# Substitutions in a minibinder against FlgN

A lone phenylalanine sits among the many leucines and glutamines of this binding site on FlgN, a flagellar export chaperone from Rheinheimera. The partner is a 68-residue minibinder. All structures and changes in binding described here are computed predictions, not measurements.

Target sequence, possibly one domain of the protein: MNDTIRHLLSSQQEQLELLLLLLQQEYSALGERQVEQLEMLLPEKQLCTDRIAELDRQLSQHEDLAQLKTQDWFHQQVAQLQSLLAECRQQTQVNQQIVEQSQVVIARLKSELLQSHGRSGLTYTAKGKPAIADKGPGIKA

Starting binder: DSLEKEITILKLDDELLEKKIDYYINRKRRYLGYGGGETLEEILEKDEKLKEELEEFEEEYEEEMEKV

The two are predicted to dock like this:
Amino acid sequence: MNDTIRHLLSSQQEQLELLLLLLQQEYSALGERQVEQLEMLLPEKQLCTDRIAELDRQLSQHEDLAQLKTQDWFHQQVAQLQSLLAECRQQTQVNQQIVEQSQVVIARLKSELLQSHGRSGLTYTAKGKPAIADKGPGIKA
Amino acid sequence: DSLEKEITILKLDDELLEKKIDYYINRKRRYLGYGGGETLEEILEKDEKLKEELEEFEEEYEEEMEKV
């Protein structure tokens, strides 16, 4: 049989299992607002997806292996990859919901802060605009 | 501020990841016998669509990351 194809599938499974773990850690870090943990997880997730992309590319070079379609070990392995992909997709969707909720909270906090400074700013007068004449308003900003 | 930056980055990255996952799910269906209710032609068309969406998100991701 083709040991290379078995290795490619097994390697993809390992990377998908790692990706799922990273997504679960992201979920926890989002709930606890652990900014440094979120920063550490991002490159790990990107490395996993890069590795999966390369393994998938190598596997696709063997896609004309008609005899493998009838073999139980191949179907079982691919079905396992599909299951892991589905789990990663589900966790990503959960994480996206938390991210969107966090964006709403941040936007409200900024709006409330701007309203407070806006009212105080009229009586505050501390350089009302942060703009420098040359560059427009958002320079340093 | 640093939380807002990280959340923005994560939103973009997770959206891109979802597109990548959908792309790989569709590609793996090719190996499960071409017939989970869809024809091979339908699977290949979905594959191209997902690849285009992924490329569009990668461009948006790059643009937004330069701002962050």

The binder lays its first helix along the target's helices, reaching from target Val35 and Lys110 to the phenylalanine, Phe74. Each round makes substitutions in the baseline, the best binder so far, which is initially the starting design.

## Round 1: L3Y/I25E

Q: What happens when two aliphatic residues of the first helix become tyrosine and glutamate?

A: The pair is predicted to boost binding and joins the baseline. Binder Leu3 rests against target Val35; Tyr3 keeps that contact, reaches Arg33 and hydrogen-bonds to Ser102. Binder Glu25 stays against target Leu85 and trades Ile25's hydrogen bond with Gln82 for a salt bridge with Arg89. Some hydrogen bonds to target Gln96 and Gln103 disappear. Both new side chains find polar partners, so either could explain the gain.

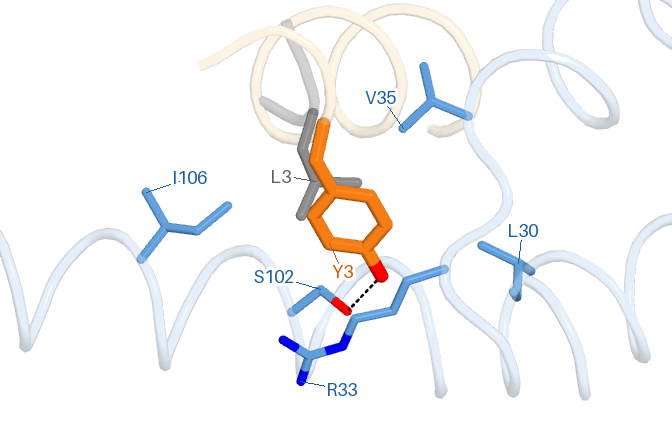
L3Y beside target Arg33, Val35 and Ser102, with the old side chain gray, the new one orange and target residues blue. In every panel, a dashed line is a polar contact in that particular model; a bond that most other predictions lack is treated as absent in the text.

## Round 2: L17K

Q: How does lysine fare in place of binder Leu17?

A: It is predicted to diminish binding, so the baseline stands. Leu17 lies against target Leu19 and Leu23. With Lys17 the binder adopts another pose, where the lysine meets target Asn95 and Gln96 and pairs with Glu26, but also approaches the positive Lys45. A charge probably suits the original leucine patch poorly.

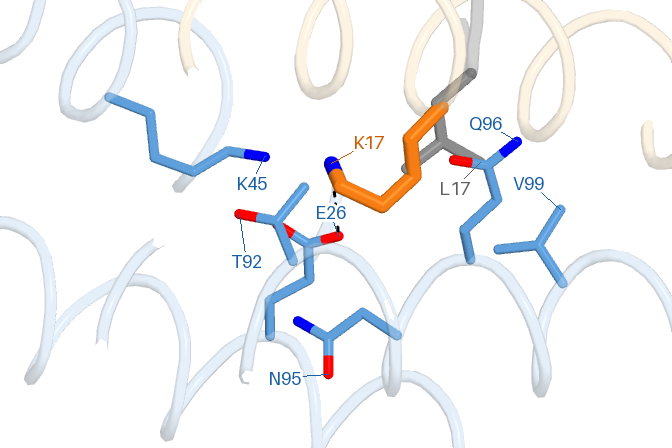
L17K with target Glu26, Lys45, Asn95 and Gln96, the old binder laid onto the new pose.

## Round 3: E4D/E18H

Q: What follows from shortening one binder glutamate and turning another into histidine?

A: Predicted binding is essentially unchanged, and neither substitution is kept. Like Glu4, binder Asp4 touches target Ile106 and forms a salt bridge with Lys110, suggesting that either acid can serve. Binder Glu18 only grazes target Arg89 and Gln93, and His18 settles against Gln93 without evident benefit.

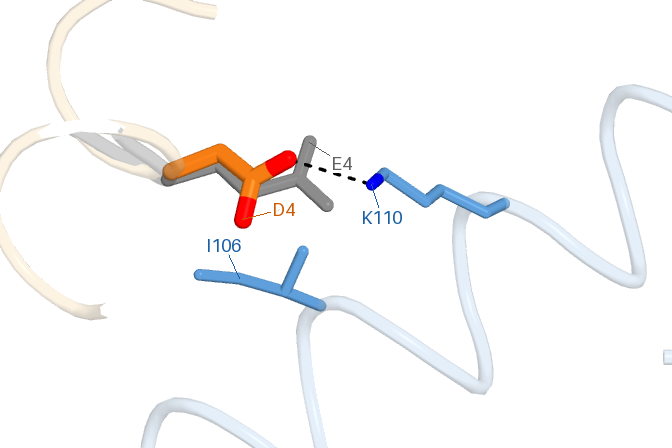
E4D beside target Ile106 and Lys110.

## Round 4: L10D/E18M/Y31F

Q: What if the binder gains an acid at 10, loses one at 18 and drops a hydroxyl at 31?

A: The set is predicted to diminish binding sharply and is discarded. No reliable pose emerges. In the baseline, binder Leu10 covers target Leu38, Glu18 makes only glancing contact, and Tyr31 touches target Leu59 and Leu65 while hydrogen-bonding to Asp56. Phenylalanine cannot make that bond, and aspartate is a poor partner for leucine, but this round cannot separate the effects.

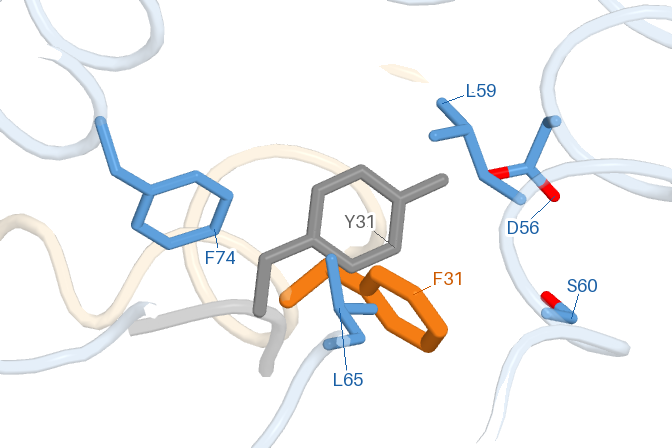
Y31F near target Asp56, Leu59 and Leu65, the variant laid onto the earlier design's pose.

## Round 5: K11R

Q: Does exchanging binder Lys11 for arginine matter?

A: Binding is predicted to hold steady, and Lys11 stays. The lysine runs along target Val99 and Gln103 and forms a salt bridge with Glu100. Arg11 covers the same surface but hydrogen-bonds to Gln103 instead. Both offer a long stem with a polar, positive tip, which may make them interchangeable.

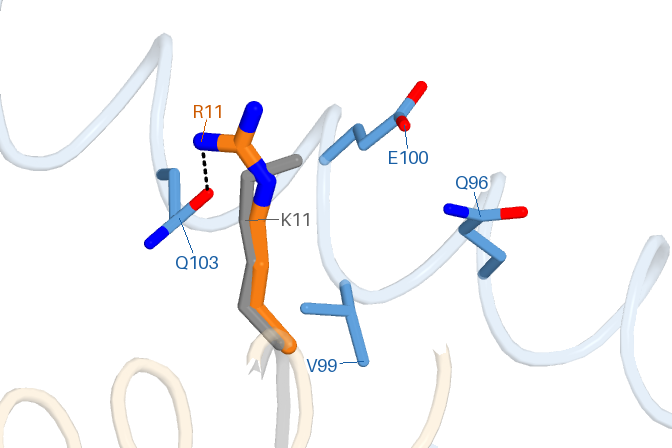
K11R with target Val99, Glu100 and Gln103.

## Round 6: D13G/Y23Q/L32P

Q: How do glycine, glutamine and proline together affect the binder's first helix?

A: They are predicted to diminish binding greatly, leaving the baseline in place. The variant cannot be positioned with confidence. It gives up binder Asp13, which touches target Leu42 and pairs with Lys45, and binder Leu32, which nestles against target Phe74, His75 and Val78. Binder Tyr23 merely brushes target Asp56. Glycine and proline also tend to destabilize helices, so both lost contacts and a weakened helix may contribute.

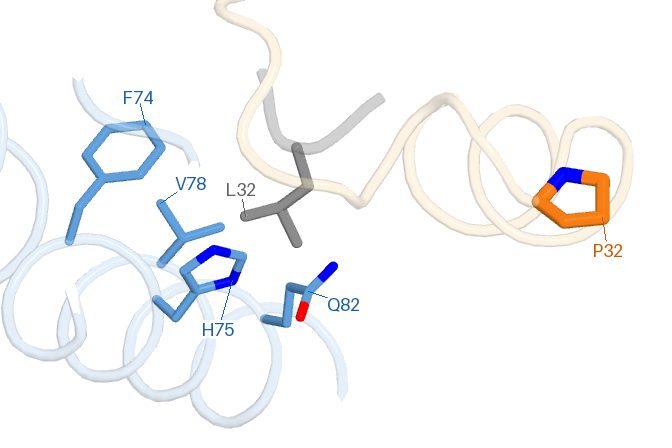
L32P near target Phe74, His75 and Val78, the variant laid onto the earlier design's pose.

## Round 7: K11V

Q: What does valine do at binder position 11?

A: This single substitution is predicted to diminish binding severely and is dropped. No dependable pose is found, so any new contacts are unknown. Valine lacks the reach and polar tip that lysine and arginine bring to the surface around target Val99 and Gln103, and its branched shape suits a helix less well. Either difference could matter.

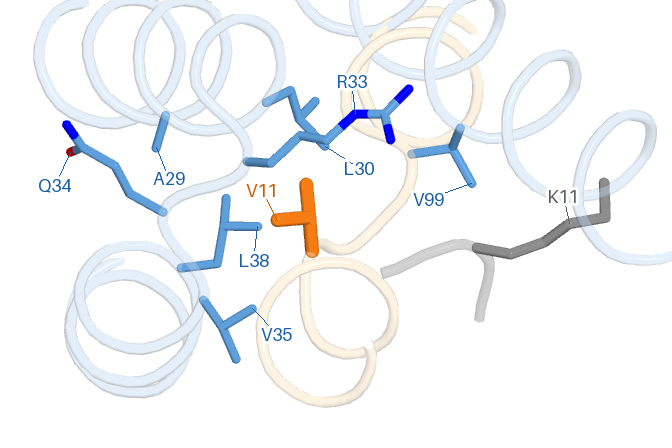
K11V with target Val35, Leu38 and Val99, the variant laid onto the earlier design's pose.

## Round 8: S2T

Q: What is the effect of an extra methyl group near the binder's N-terminus?

A: Predicted binding stays level, and the baseline keeps serine. Binder Ser2 and Thr2 both just skim target Val35 and Glu39. A small change at the edge of the interface seems to have little to act on.

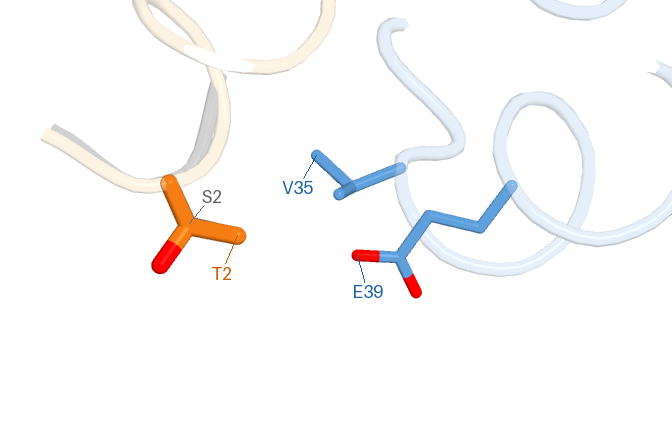
S2T near target Val35 and Glu39.

## Round 9: L10E

Q: How does the binder respond to glutamate at position 10?

A: Glu10 is predicted to diminish binding drastically, so Leu10 remains. The leucine makes a nonpolar contact with target Leu38, whereas the variant has no trustworthy pose. Burying a carboxylate against a leucine would cost it its surrounding water. The same penalty could account for round 4, which puts aspartate here.

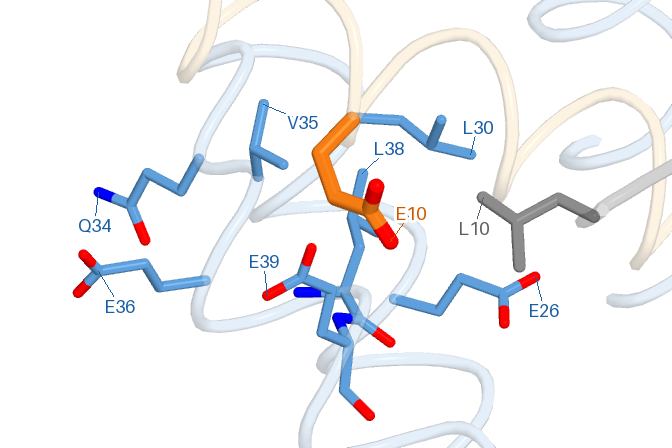
L10E near target Glu26, Leu30 and Leu38, the variant laid onto the earlier design's pose.

## Round 10: E6Q/D22E/L32G

Q: What comes of neutralizing one binder acid, lengthening another and removing a leucine side chain?

A: The combination is predicted to diminish binding and is set aside. Binder Gln6 removes Glu6's charge clash with target Glu39 but loses contact with Leu38. Binder Glu22 fails to keep Asp22's salt bridge with target Arg89. Binder Gly32 leaves target Phe74, His75 and Val78, only grazing Lys69. These losses plausibly outweigh the relieved repulsion and new hydrogen bonds to target Gln96.

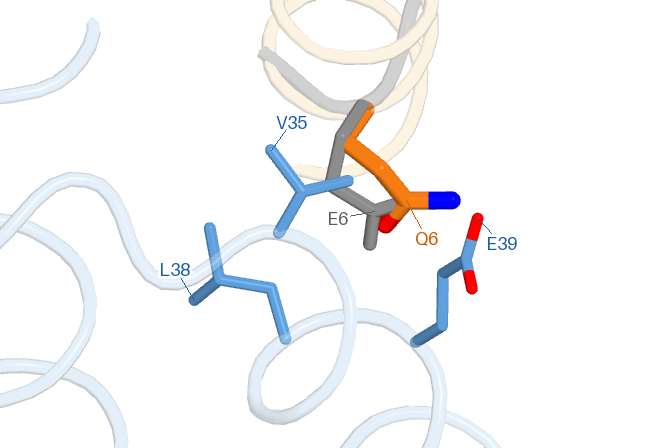
E6Q beside target Val35, Leu38 and Glu39.

## Round 11: K28L

Q: What happens when binder Lys28 becomes leucine?

A: The substitution is predicted to boost binding and is carried forward. Lys28 hydrogen-bonds to target Gln12 while lying against Val78, Leu81 and Gln82. Leu28 gives up the bond and keeps the other contacts, and elsewhere binder Asp13 gains a hydrogen bond to target Gln46. This largely nonpolar pocket probably prefers a sizeable hydrophobic side chain to a charged one.

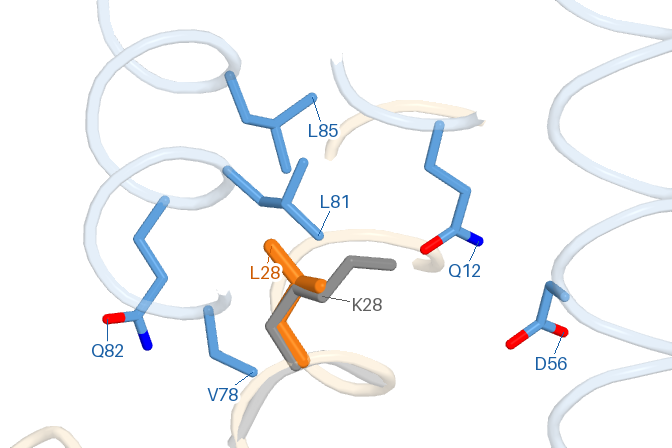
K28L among target Gln12, Val78, Leu81 and Gln82.

## Round 12: E4R/L32I/Y61E

Q: What results from a charge reversal, a leucine isomer and a new acid in the binder's second helix?

A: Together they are predicted to diminish binding substantially, and none is retained. Binder Arg4 still touches target Ile106, but faces Lys110 with a repelling charge where Glu4 makes a salt bridge. Binder Ile32 keeps target Phe74 and Val78 but loses His75. Binder Glu61 has no lasting partner, whereas Tyr61 hydrogen-bonds to target Gln46. The repulsion is a likely contributor, though it is not isolated.

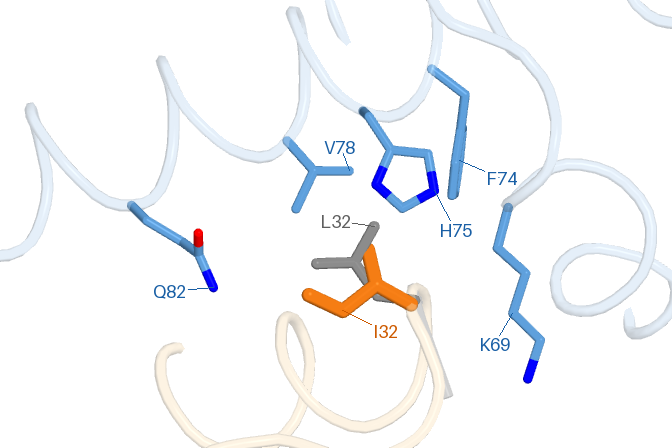
L32I beside target Phe74, His75 and Val78.

## Round 13: E15Q/Y24L/L28Y

Q: What if binder positions 24 and 28 trade side chains while Glu15 loses its charge?

A: The three are predicted to boost binding and form the new baseline. Binder Tyr28 leaves target Val78 but spans Leu16, Leu81, Gln82 and Leu85, and restores a hydrogen bond to Gln12. Binder Leu24 touches target Ile52 and Leu85, giving up Tyr24's contact with Ala53 and its bond to the Thr49 backbone. Binder Gln15, like Glu15, only brushes target Gln96, while binder Lys11 exchanges target Val99 and Glu100 for a hydrogen bond to Gln103.

Tyrosine's ring and hydroxyl appear to suit a nonpolar pocket with a polar rim, and the smaller Leu24 may make room. The credit belongs to the set.

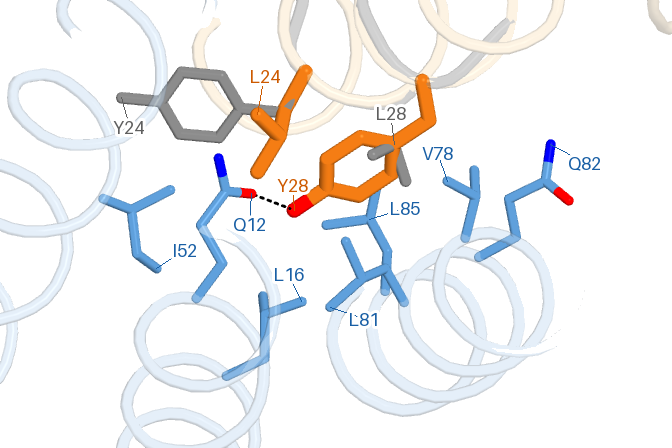
L28Y and Y24L with target Gln12, Leu16, Ile52, Leu81 and Leu85.

## Round 14: E6D/E25I

Q: How does the binder fare with a shorter acid at 6 and its original isoleucine at 25?

A: Binding is predicted to diminish, and the baseline holds. The pose changes: binder Asp6 now meets target Leu85 and pairs with Arg89, the former partner of binder Glu25. Binder Ile25 lands on target Val35, Leu38 and Glu39, in Glu6's old territory. This suggests that the helix turns end for end, and that Glu25 may help set its direction.

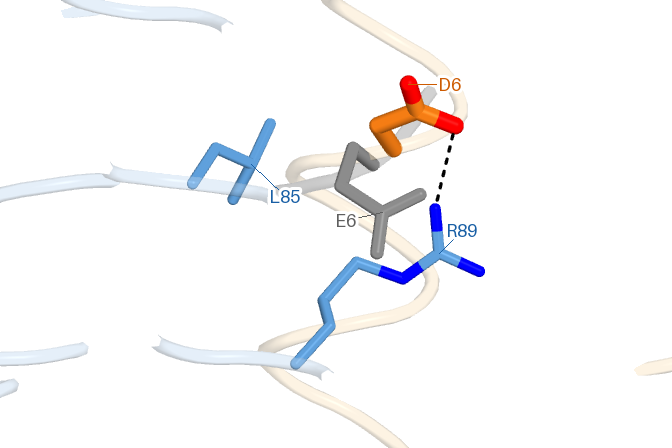
E6D with target Leu85 and Arg89, the old binder laid onto the new pose.

## Round 15: E6W/E18W/Y28S

Q: What do two tryptophans and a serine do to the interface?

A: They are predicted to diminish binding and are not adopted. Binder Trp6 loses target Leu38 but meets Val35 and Leu42 and hydrogen-bonds to Glu39. Binder Trp18 lies over target Arg89, Thr92 and Gln93, without the salt bridge that Glu18 now makes to Arg89. Binder Ser28 reaches only target Gln82, with a hydrogen bond, leaving Tyr28's leucine pocket unfilled. The added surface apparently does not offset these losses.

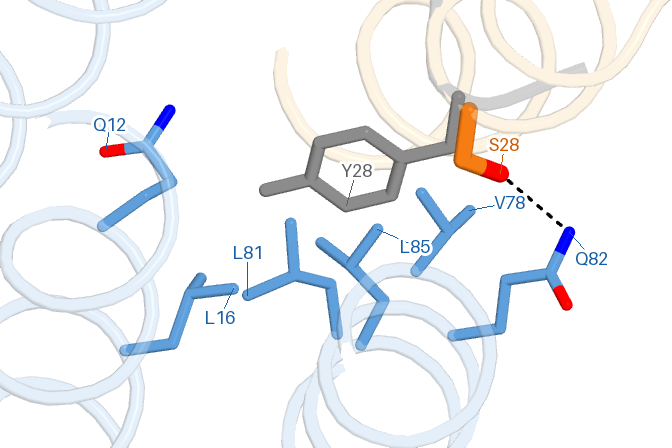
Y28S with target Gln12, Leu16, Leu81, Gln82 and Leu85.

## Round 16: E6F/Y28Q

Q: What follows when binder position 6 gains an aromatic ring and position 28 loses one?

A: The pair is predicted to diminish binding steeply, so the baseline is unchanged. Binder Phe6 keeps Glu6's contacts with target Leu38 and Glu39, without the repulsion. Binder Gln28 retains target Leu81, Gln82 and Leu85 and bonds to the Leu81 backbone, but misses Gln12 and Leu16. Nearby binder residues lose target Leu9, Phe74 and a hydrogen bond to His75. This end may loosen without Tyr28, although the contacts do not explain why the drop exceeds that in round 15.

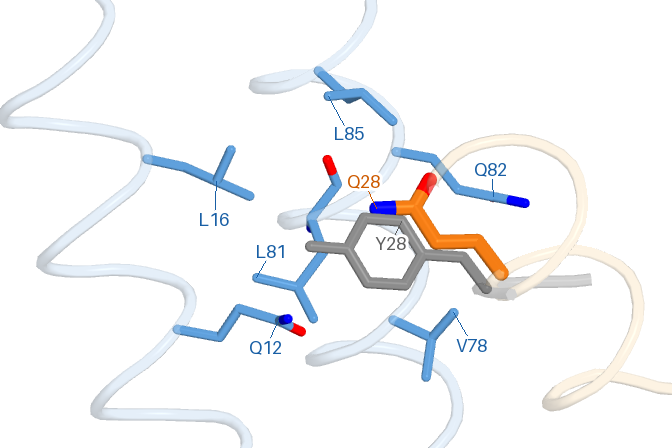
Y28Q among target Gln12, Leu16, Leu81, Gln82 and Leu85.

## Round 17: L10N/Y31M/L32W

Q: How does the binder take asparagine at 10 with methionine and tryptophan at the helix's far end?

A: The set is predicted to diminish binding and is left behind. Binder Asn10 turns from target Leu38 to hydrogen-bond with Glu26, an acid that might also repel Asp10 and Glu10. Binder Met31 shifts to target Phe74 and Val78, losing Tyr31's contacts with Leu9 and Leu59 and its hydrogen bonds to Gln12 and Asp56. Binder Trp32 keeps target His75 and Val78 but not Phe74. Any of these could contribute.

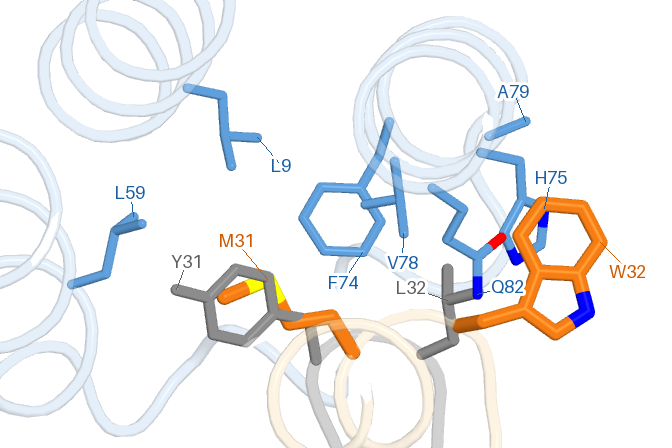
Y31M and L32W with target Leu9, Leu59, Phe74, His75 and Val78.

## Round 18: L17G

Q: What happens if binder position 17 has no side chain?

A: Predicted binding is about the same, and the baseline keeps leucine. Leu17 now touches target Thr92, while Gly17 makes no consistent contact. Binder Asp13 also loses its hydrogen bond to target Gln46 and nears the negative Glu26. The contacts do not explain this tolerance, but it suggests that round 2 reflects lysine's arrival more than leucine's removal.

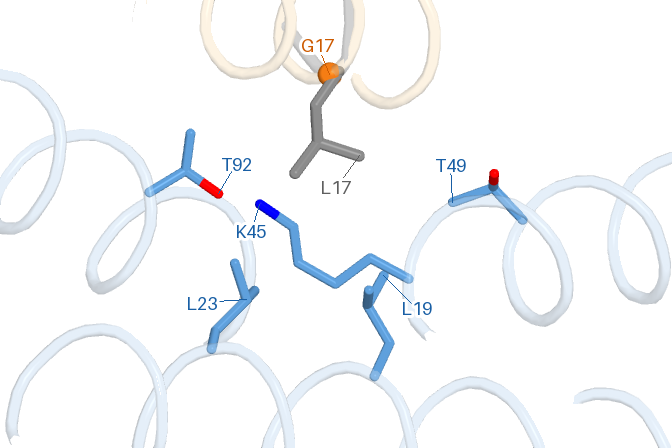
L17G with target Leu19, Leu23 and Thr92.

## The final design

The best design is the round 13 baseline, carrying L3Y/E15Q/Y24L/I25E/K28Y relative to the start. These substitutions are predicted to boost binding greatly, and the interface is modelled with confidence.

Final binder: DSYEKEITILKLDDQLLEKKIDYLENRYRRYLGYGGGETLEEILEKDEKLKEELEEFEEEYEEEMEKV

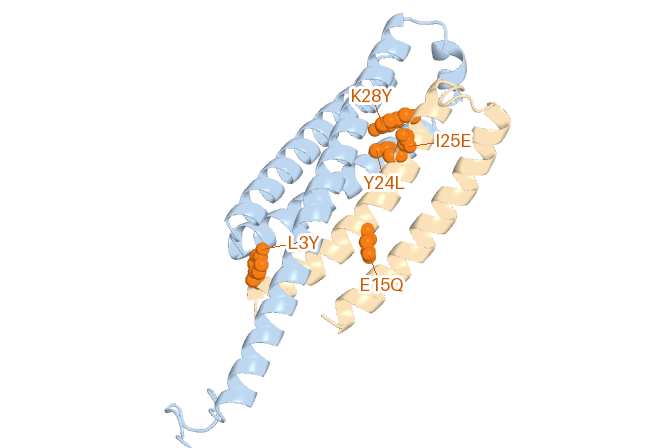
The whole final complex, with the target pale blue, the binder pale orange and side chains that differ from the start as orange spheres.

## What this target wants from a binder

The predictions favor a long helix with nonpolar anchors and well-placed charges. Single substitutions give the clearest guidance. Binder position 10 favors leucine against target Leu38, and position 11 a long lysine or arginine near target Gln103. Position 28 favors a large, mostly nonpolar side chain by target Leu81, with tyrosine, accompanied by Leu24, also reaching Gln12, Leu16 and Leu85.

Combined substitutions give less certain support for binder Tyr3 by target Val35 and Ser102, Tyr31 between target Gln12 and Asp56, and Leu32 against target Phe74. They also favor acids at binder 4 facing target Lys110, at 13 facing Lys45, and at 22 and 25 facing Arg89. Binder positions 2 and 17 tolerate threonine and glycine, respectively.

The predictions argue against an acid at binder 10, valine at 11 and lysine at 17. More tentatively, they disfavor a positive charge at 4, serine or glutamine at 28, and glycine or proline at 32.